Substitutions in a nanobody directed at a Providencia protein

The target was a filamentous hemagglutinin N-terminal domain-containing protein from Providencia, possibly a single domain of it.

Target sequence: MILNEINSNSATTLNGMIEVAGGKAQVIVANASGITCNNCGFINTNRTTLTTGKVELANEGSIANYNVQQGKIAINGRLDTNSPTDLIARSVAINGI

Starting nanobody, numbered sequentially along the chain: QVQLVESGGGLVQPGGSLRLSCAASRSISDYDDVGWYRQAPGKERESVASHLSELLLMYADSVKGRFTISRDNAKNTVYLQMNSLKPEDTAVYYCTTKKYYYDERSWGQGTQVTVSS

The predicted pose of the binder on its target:
């Protein structure tokens, strides 16, 4: 599991193909300020989660909860992925394919 | 403030290869986003490749499969291996780091890459 938890006042912008280096893994991109995908995609993932929630781990290291207080996920154009993909936010906008 | 010094640019023929290096004055592990942008004449600066984290890499569609970003944390150095170069890759290439908490991005001075026959 790769947890990319961003603490920023600015949204994360994904403008390309995102690849897991090395072995296939679950990927979580978390930013409470928002996430924007502009024709983005994911390669070499077995599950992808985009969330504006704070990730809370259980004692064994699995995901216990996504604590969502704010933020938007925007998908502008394509979200190209070959694995189960979760979008977890207060709102999700899908704009053009 | 982090200082970033790029090297490895030059003139290369189409189909050729170059490897860019970026030496950082501080640990690159302290930064949330480390990578490469480029700017061609008359165009806006654009993202090329980034470490979103050590194991999570992002590539622009135009370079995916041709360019490879890597890093050596012990040497505070970021690399860009550029293969199958095209005239469209001609640009000044900038090393960049960002610390999201402070909304702070730092830039190197750039290295010129020219792809021409």
């Amino acid at each position: 599991m790769i947890l990319n938890e961003i603490n920023s006042n600015s949204a994360t912008t994904l403008n390309g193909m995102i690849e897991v280096a090395g072995g296939k893994a679950q990927v979580i991109v978390a930013n409470a300020s928002g996430i924007t995908c502009n024709n983005c995609g994911f390669i070499n993932t077995n599950r992808t989660t985009l969330t504006t929630g704070k990730v809370e781990l259980a004692n064994e290291g699995s995901i216990a909860n996504y604590n969502v207080q704010q933020g938007k996920i925007a998908i502008n154009g394509r979200l190209d992925t070959n694995s189960p993909t979760d979008l977890i936010a207060r709102s999700v906008a899908i704009n053009g394919i | 403030q982090v200082q970033l010094v790029e090297s490895g640019g030059g003139l290369v023929q189409p189909g050729g290869s170059l490897r860019l290096s970026c030496a950082a004055s501080r640990s690159i592990s302290d930064y949330d986003d480390v990578g490469w942008y480029r700017q061609a004449p008359g165009k806006e600066r654009e993202s090329v490749a980034s470490h979103l984290s050590e194991l999570l890499l992002m590539y622009a569609d135009s370079v995916k499969g041709r360019f490879t970003i890597s890093r050596d944390n012990a040497k505070n150095t970021v690399y860009l291996q550029m293969n199958s170069l095209k005239p469209e890759d001609t640009a000044v290439y900038y090393c960049t780091t960002k610390k999201y908490y402070y909304d702070e991005r730092s830039w190197g001075q750039g290295t010129q890459v020219t792809v021409s026959s």

All structures and binding outcomes described here are computational predictions, and none was measured in the laboratory.

The first mutant carried Y100F in the nanobody's CDR3, where the tyrosine lay against target I6 and made a backbone hydrogen bond to S8. The predicted effect was strongly negative. Phenylalanine touched target E5 and I6, but the bond to S8 was gone, suggesting that the hydroxyl helped to position this part of the loop. The starting design remained the running best.

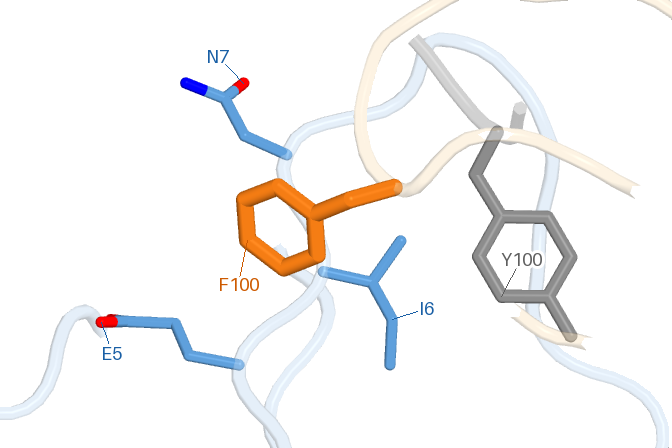
Y100F near target E5, I6 and N7, with the old binder laid onto the new pose; the old side chain is gray, the new one orange and target residues blue. Dashes in these pictures mark polar contacts in a single prediction; the description keeps to bonds found in a majority of the models.

Y59F removed a hydroxyl in CDR2, from a residue whose backbone was hydrogen-bonded to that of target M17. The substitution was predicted to be neutral and was not kept. The bond persisted, as might be expected of a main-chain interaction, and the nanobody's framework residue K64 gained a contact with target I43. This hydroxyl appeared dispensable.

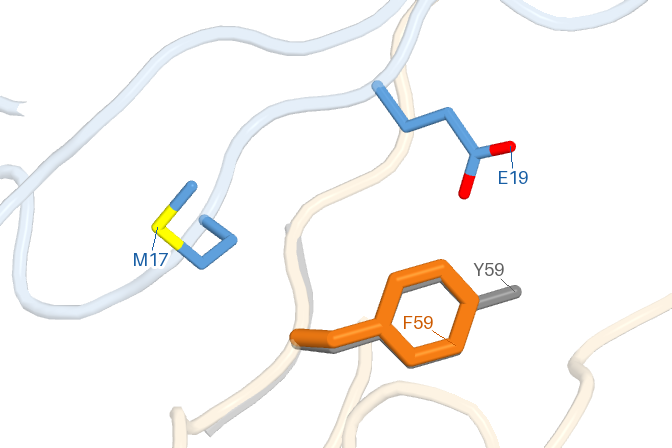
Y59F with target M17 and E19.

L57I altered a CDR2 leucine that paired through its backbone with target E19 and rested against A21. Computed binding was essentially unchanged, and leucine stayed. Isoleucine preserved the pairing but lost the A21 contact, while nanobody Y101 ceased to pack against target N7. An aliphatic side chain of the same size was apparently an adequate replacement.

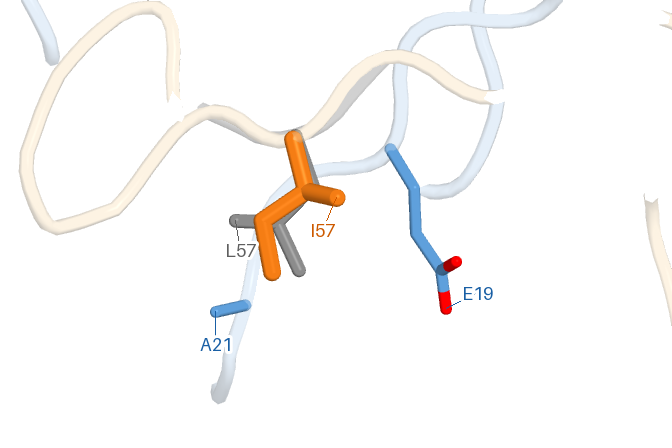
L57I with target E19 and A21.

L55E introduced a charge at a CDR2 position that contacted target I2 and shared a main-chain hydrogen bond with A21. The predicted effect was negligible, so the running best stood. Glutamate maintained both interactions, and its neighbour L56 now also reached I2. Its methylene groups may have supplied enough nonpolar surface while the carboxylate stayed in solvent.

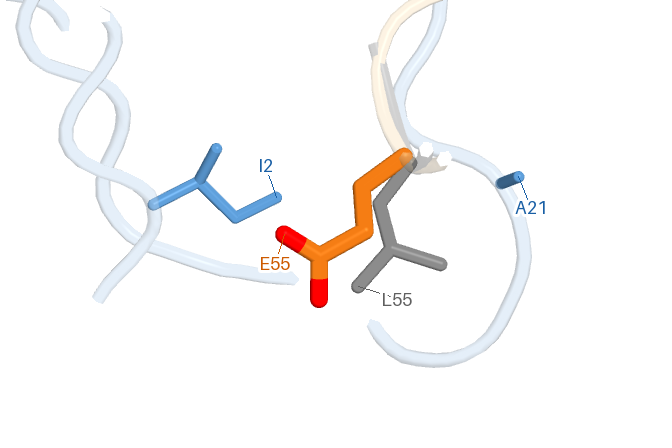
L55E with target I2 and A21.

In L56T, threonine replaced the CDR2 leucine that packed against N4, I18 and V27 in the target's strands. This was predicted to impair binding severely, and the mutant was discarded. It could not be placed on the target with confidence, so its contacts were unknown. A shorter, more polar side chain probably could not fill this largely hydrophobic site.

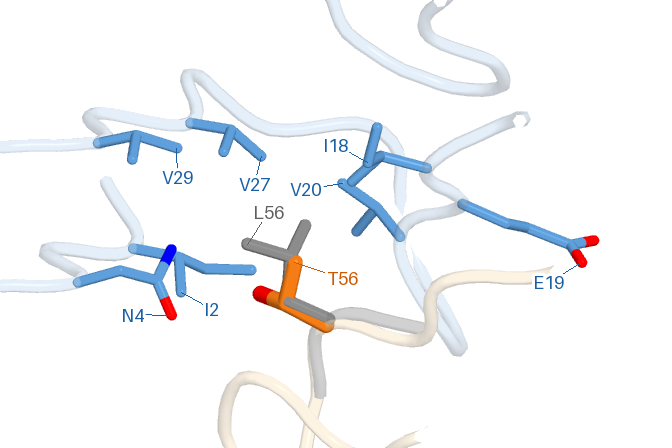
L56T with target I2, N4, I18, E19, V20, V27 and V29.

M58L changed a CDR2 methionine that lay across target L14, G16 and I18. Computed binding went up, and the mutant became the running best. Leucine touched L14 and I18 but no longer G16, so the gain did not come from additional contacts. A branched, less flexible side chain may have fitted this nonpolar surface at a lower entropic cost.

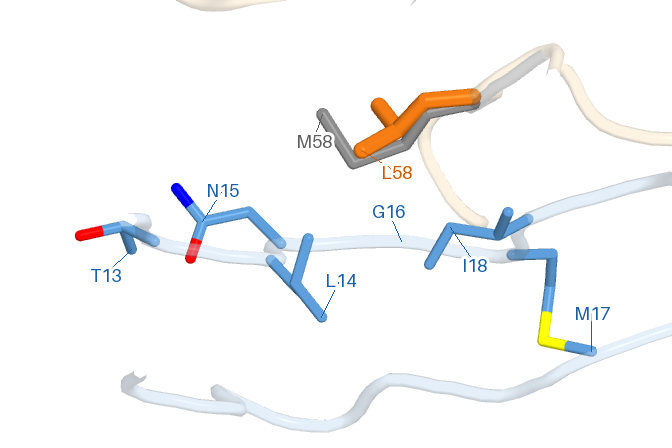
M58L with target T13, L14, N15, G16, M17 and I18.

Y101P was made in CDR3 of the M58L design, where the tyrosine only grazed target N7. It was predicted to be beneficial and was carried forward. Proline formed a main-chain hydrogen bond with target N9, nanobody Y100 gained packing against N7 and S8, and nanobody D103 acquired a hydrogen bond to S8. Because proline restricts backbone rotation, it may have held CDR3 in a shape that matched this target loop.

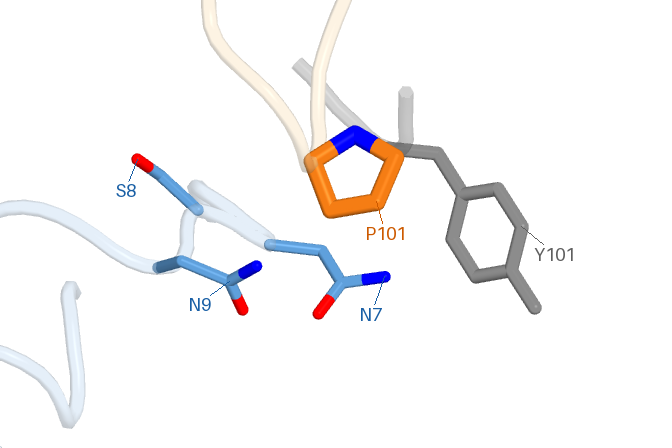
Y101P with target N7, S8 and N9.

L52Y placed an aromatic ring at a CDR2 position where leucine contacted target I18. Computed binding fell sharply, leaving M58L/Y101P as the running best. The modelled complex was too uncertain for contacts to be assigned. Nanobody L56 and L58 also converged on I18, and there may have been no room beside them for a larger side chain with a polar tip.

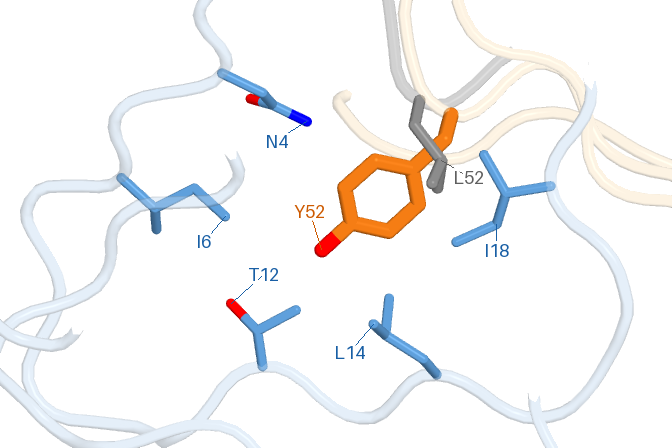
L52Y with target N4, I6, T12, L14 and I18.

L56K put lysine in place of the leucine that sat on target N4, I18 and V27. The substitution was predicted to be highly deleterious and was dropped. As with threonine, no reliable binding mode emerged. Lysine is long enough to reach the site, but burying its charge would be costly, so the two mutants together suggested a need for a side chain that was both sizeable and nonpolar.

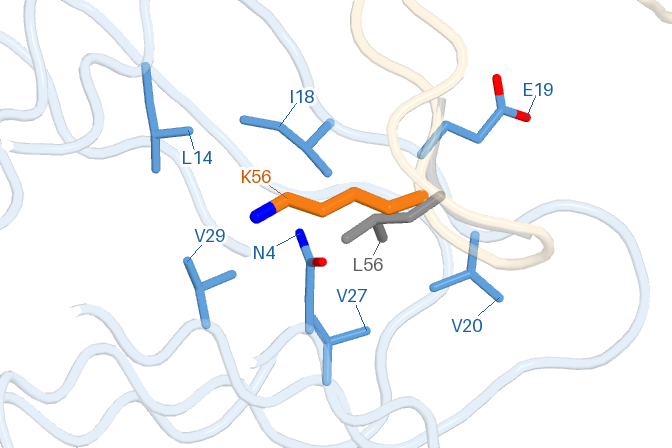
L56K laid onto the earlier design's pose, with target N4, L14, I18, E19, V20, V27 and V29.

L58S shortened the leucine introduced earlier, which in the running best packed against target I18. The predicted effect was negative, and leucine was retained. Serine made only marginal contact with M17 and I18, and a salt bridge between nanobody D61 and target R78 disappeared. Unlike methionine or leucine, a small polar residue presumably left the hydrophobic surface around I18 poorly covered.

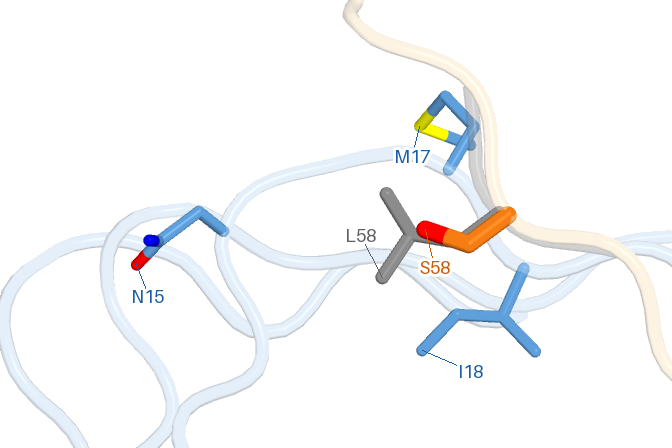
L58S with target N15, M17 and I18.

D33E lengthened an acidic CDR1 side chain that had no persistent contact with the target. It was predicted to improve binding, and D33E/M58L/Y101P became the running best. Glutamate made no stable contact either, so the interface did not explain the gain. An indirect influence on the nanobody's own loops was possible but was not established.

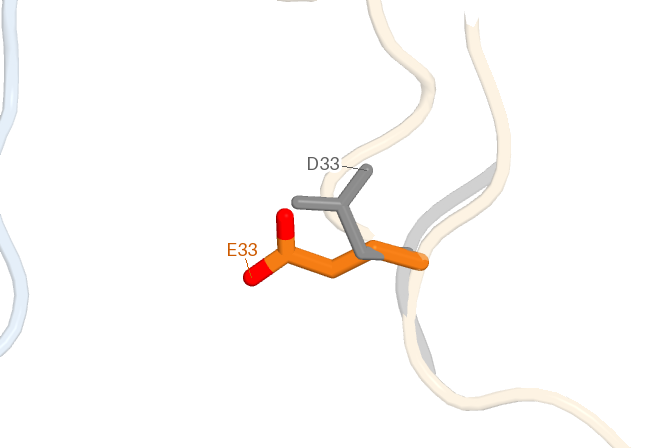
D33E, with no target residue close enough to be drawn.

L57F enlarged the leucine that contacted target A21 and was bonded through its backbone to E19. Computed binding dropped steeply, and the substitution was not adopted. Phenylalanine retained both interactions, so the contacts offered no clear cause. Since isoleucine had been tolerated, the bulk or flat shape of the ring may have been unsuitable here.

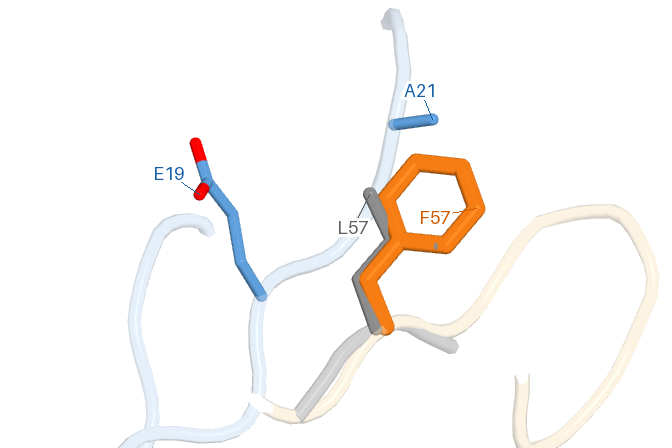
L57F with target E19 and A21.

L57H exchanged the same leucine, next to target E19 and A21, for a smaller and more polar ring. This was predicted to impair binding greatly, and the running best was unchanged. No dependable model of the complex was obtained. Taken with the isoleucine and phenylalanine mutants, the result suggested that position 57 favored aliphatic side chains over aromatic ones.

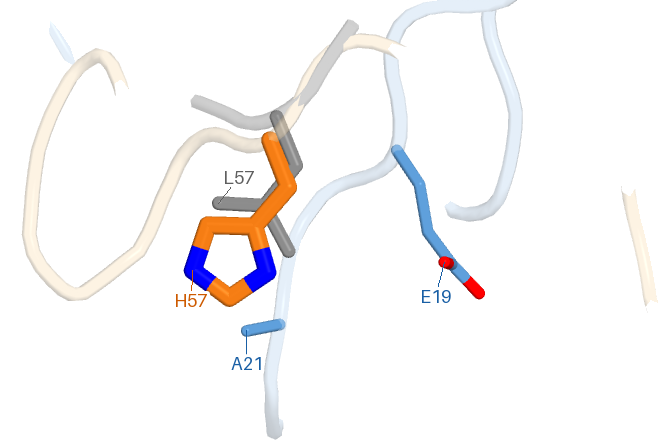
L57H with target E19 and A21.

P101H replaced the CDR3 proline whose backbone was hydrogen-bonded to that of target N9. The mutant was predicted to be deleterious, so proline stayed. Histidine lost that bond and merely brushed N7, much as tyrosine had before it. Nanobody Y100 no longer packed against N7, and a new hydrogen bond from D103 to target S10 did not compensate. This supported the idea that proline acted by shaping the loop.

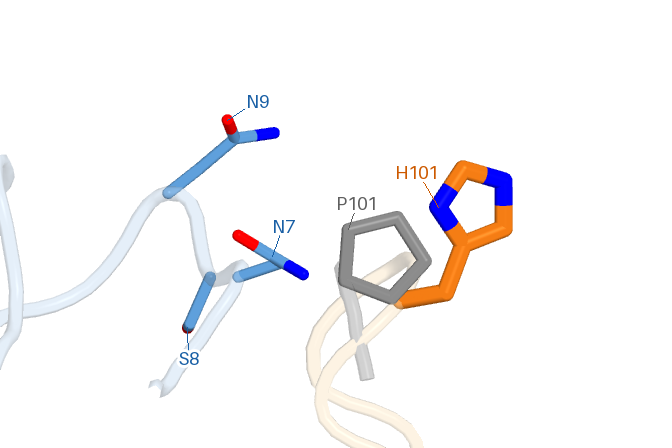
P101H with target N7, S8 and N9.

Y59R substituted arginine for the CDR2 tyrosine that paired with the main chain of target M17. The predicted effect was markedly negative, and the mutant was set aside. Arginine kept the pairing and even formed a salt bridge with target E19, although nanobody K64 lost its contact with M17. The new charge pair evidently did not offset the loss of the ring, which may have supported the surrounding residues.

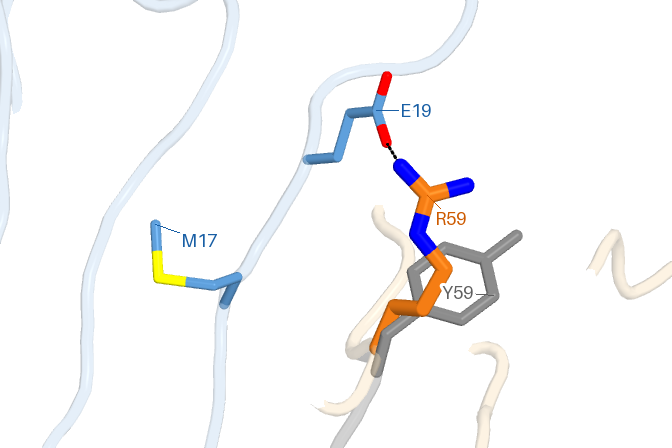
Y59R with target M17 and E19.

Y100K altered the CDR3 tyrosine that by now lay along target I6, N7 and S8. Computed binding went down by a large margin, and tyrosine was kept. Lysine made only glancing contact with E5 and N7, and the bond between nanobody P101 and target N9 was lost. A flexible, charged chain probably could not replace the broad face of the ring, although Y100F had indicated that a ring alone was also insufficient.

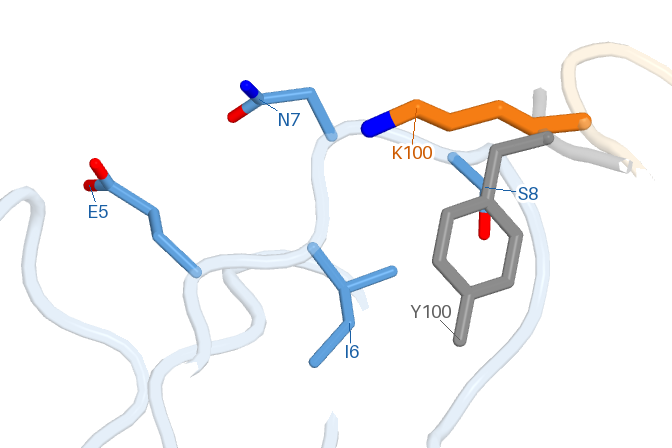
Y100K with target E5, I6, N7 and S8.

Y59N placed a small amide at the position whose backbone bonded to target M17. It was predicted to be strongly deleterious and was not carried forward. The hydrogen bond survived, so the contacts did not account for the decline. As with arginine, the likeliest inference was that the aromatic ring mattered, perhaps by stabilizing the nanobody's own structure.

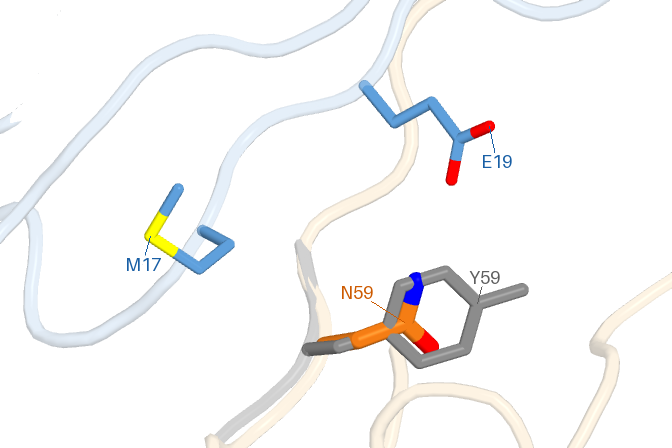
Y59N with target M17 and E19.

Y59F was tested again, now in the D33E/M58L/Y101P background, where the tyrosine still paired with target M17. Once more the predicted effect was neutral, and the running best was retained. Phenylalanine preserved the main-chain bond. Across the substitutions at this position, the ring seemed to be required and the hydroxyl optional.

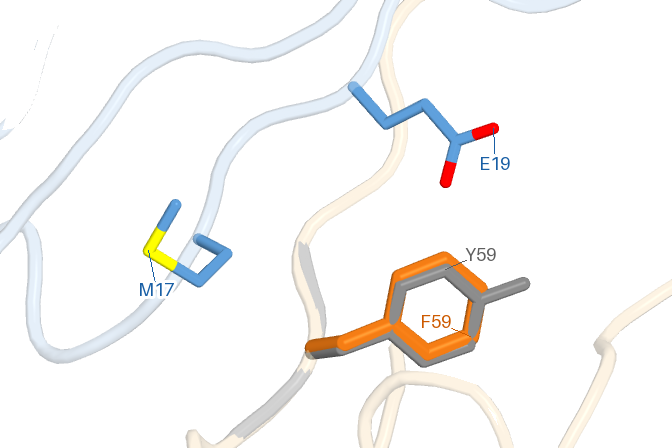
Y59F in the D33E/M58L/Y101P background, with target M17 and E19.

The best design overall was D33E/M58L/Y101P, which had a confidently modelled interface and was predicted to bind far better than the starting nanobody.

Final sequence: QVQLVESGGGLVQPGGSLRLSCAASRSISDYDEVGWYRQAPGKERESVASHLSELLLLYADSVKGRFTISRDNAKNTVYLQMNSLKPEDTAVYYCTTKKYPYDERSWGQGTQVTVSS

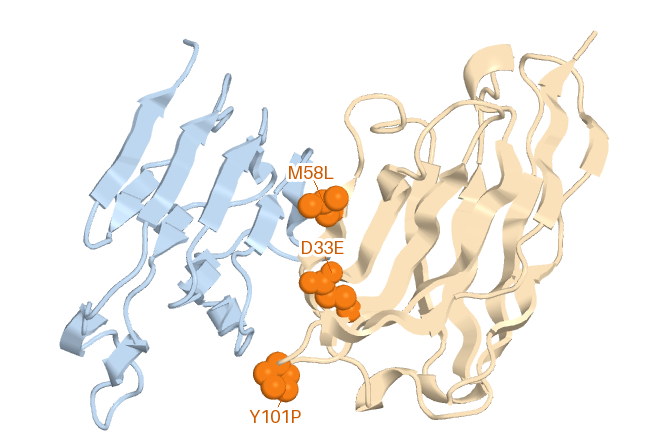
The whole final complex, with the target in pale blue, the nanobody in pale orange and the side chains that differ from the start as orange spheres.

The predictions favored a binder whose CDR2 ran alongside the target, with the backbones of nanobody residues 55, 57 and 59 bonded to target A21, E19 and M17. Between these, nonpolar side chains covered the target's surface: L56 lay on I2, N4, I18, V20 and V27, and L58 on I18, while framework K64 rested on M17 and I43. Leucine was preferred at 52, 56 and 58, leucine or isoleucine at 57, and tyrosine or phenylalanine at 59, whereas 55 accepted glutamate. In CDR3, the predictions favored tyrosine at 100 against target I6, N7 and S8, and proline at 101 bonded to N9, with D103 bonded to S8. Glutamate was preferred to aspartate at 33 for reasons that remained unclear.

The changes to avoid, according to these predictions, were polar or charged residues at 56, a small polar residue at 58, aromatic rings at 52 or 57, loss of the ring at 59, and replacement of Y100 or P101. Neither an intact backbone bond nor an added salt bridge preserved computed binding when the side chain was otherwise ill suited to its position.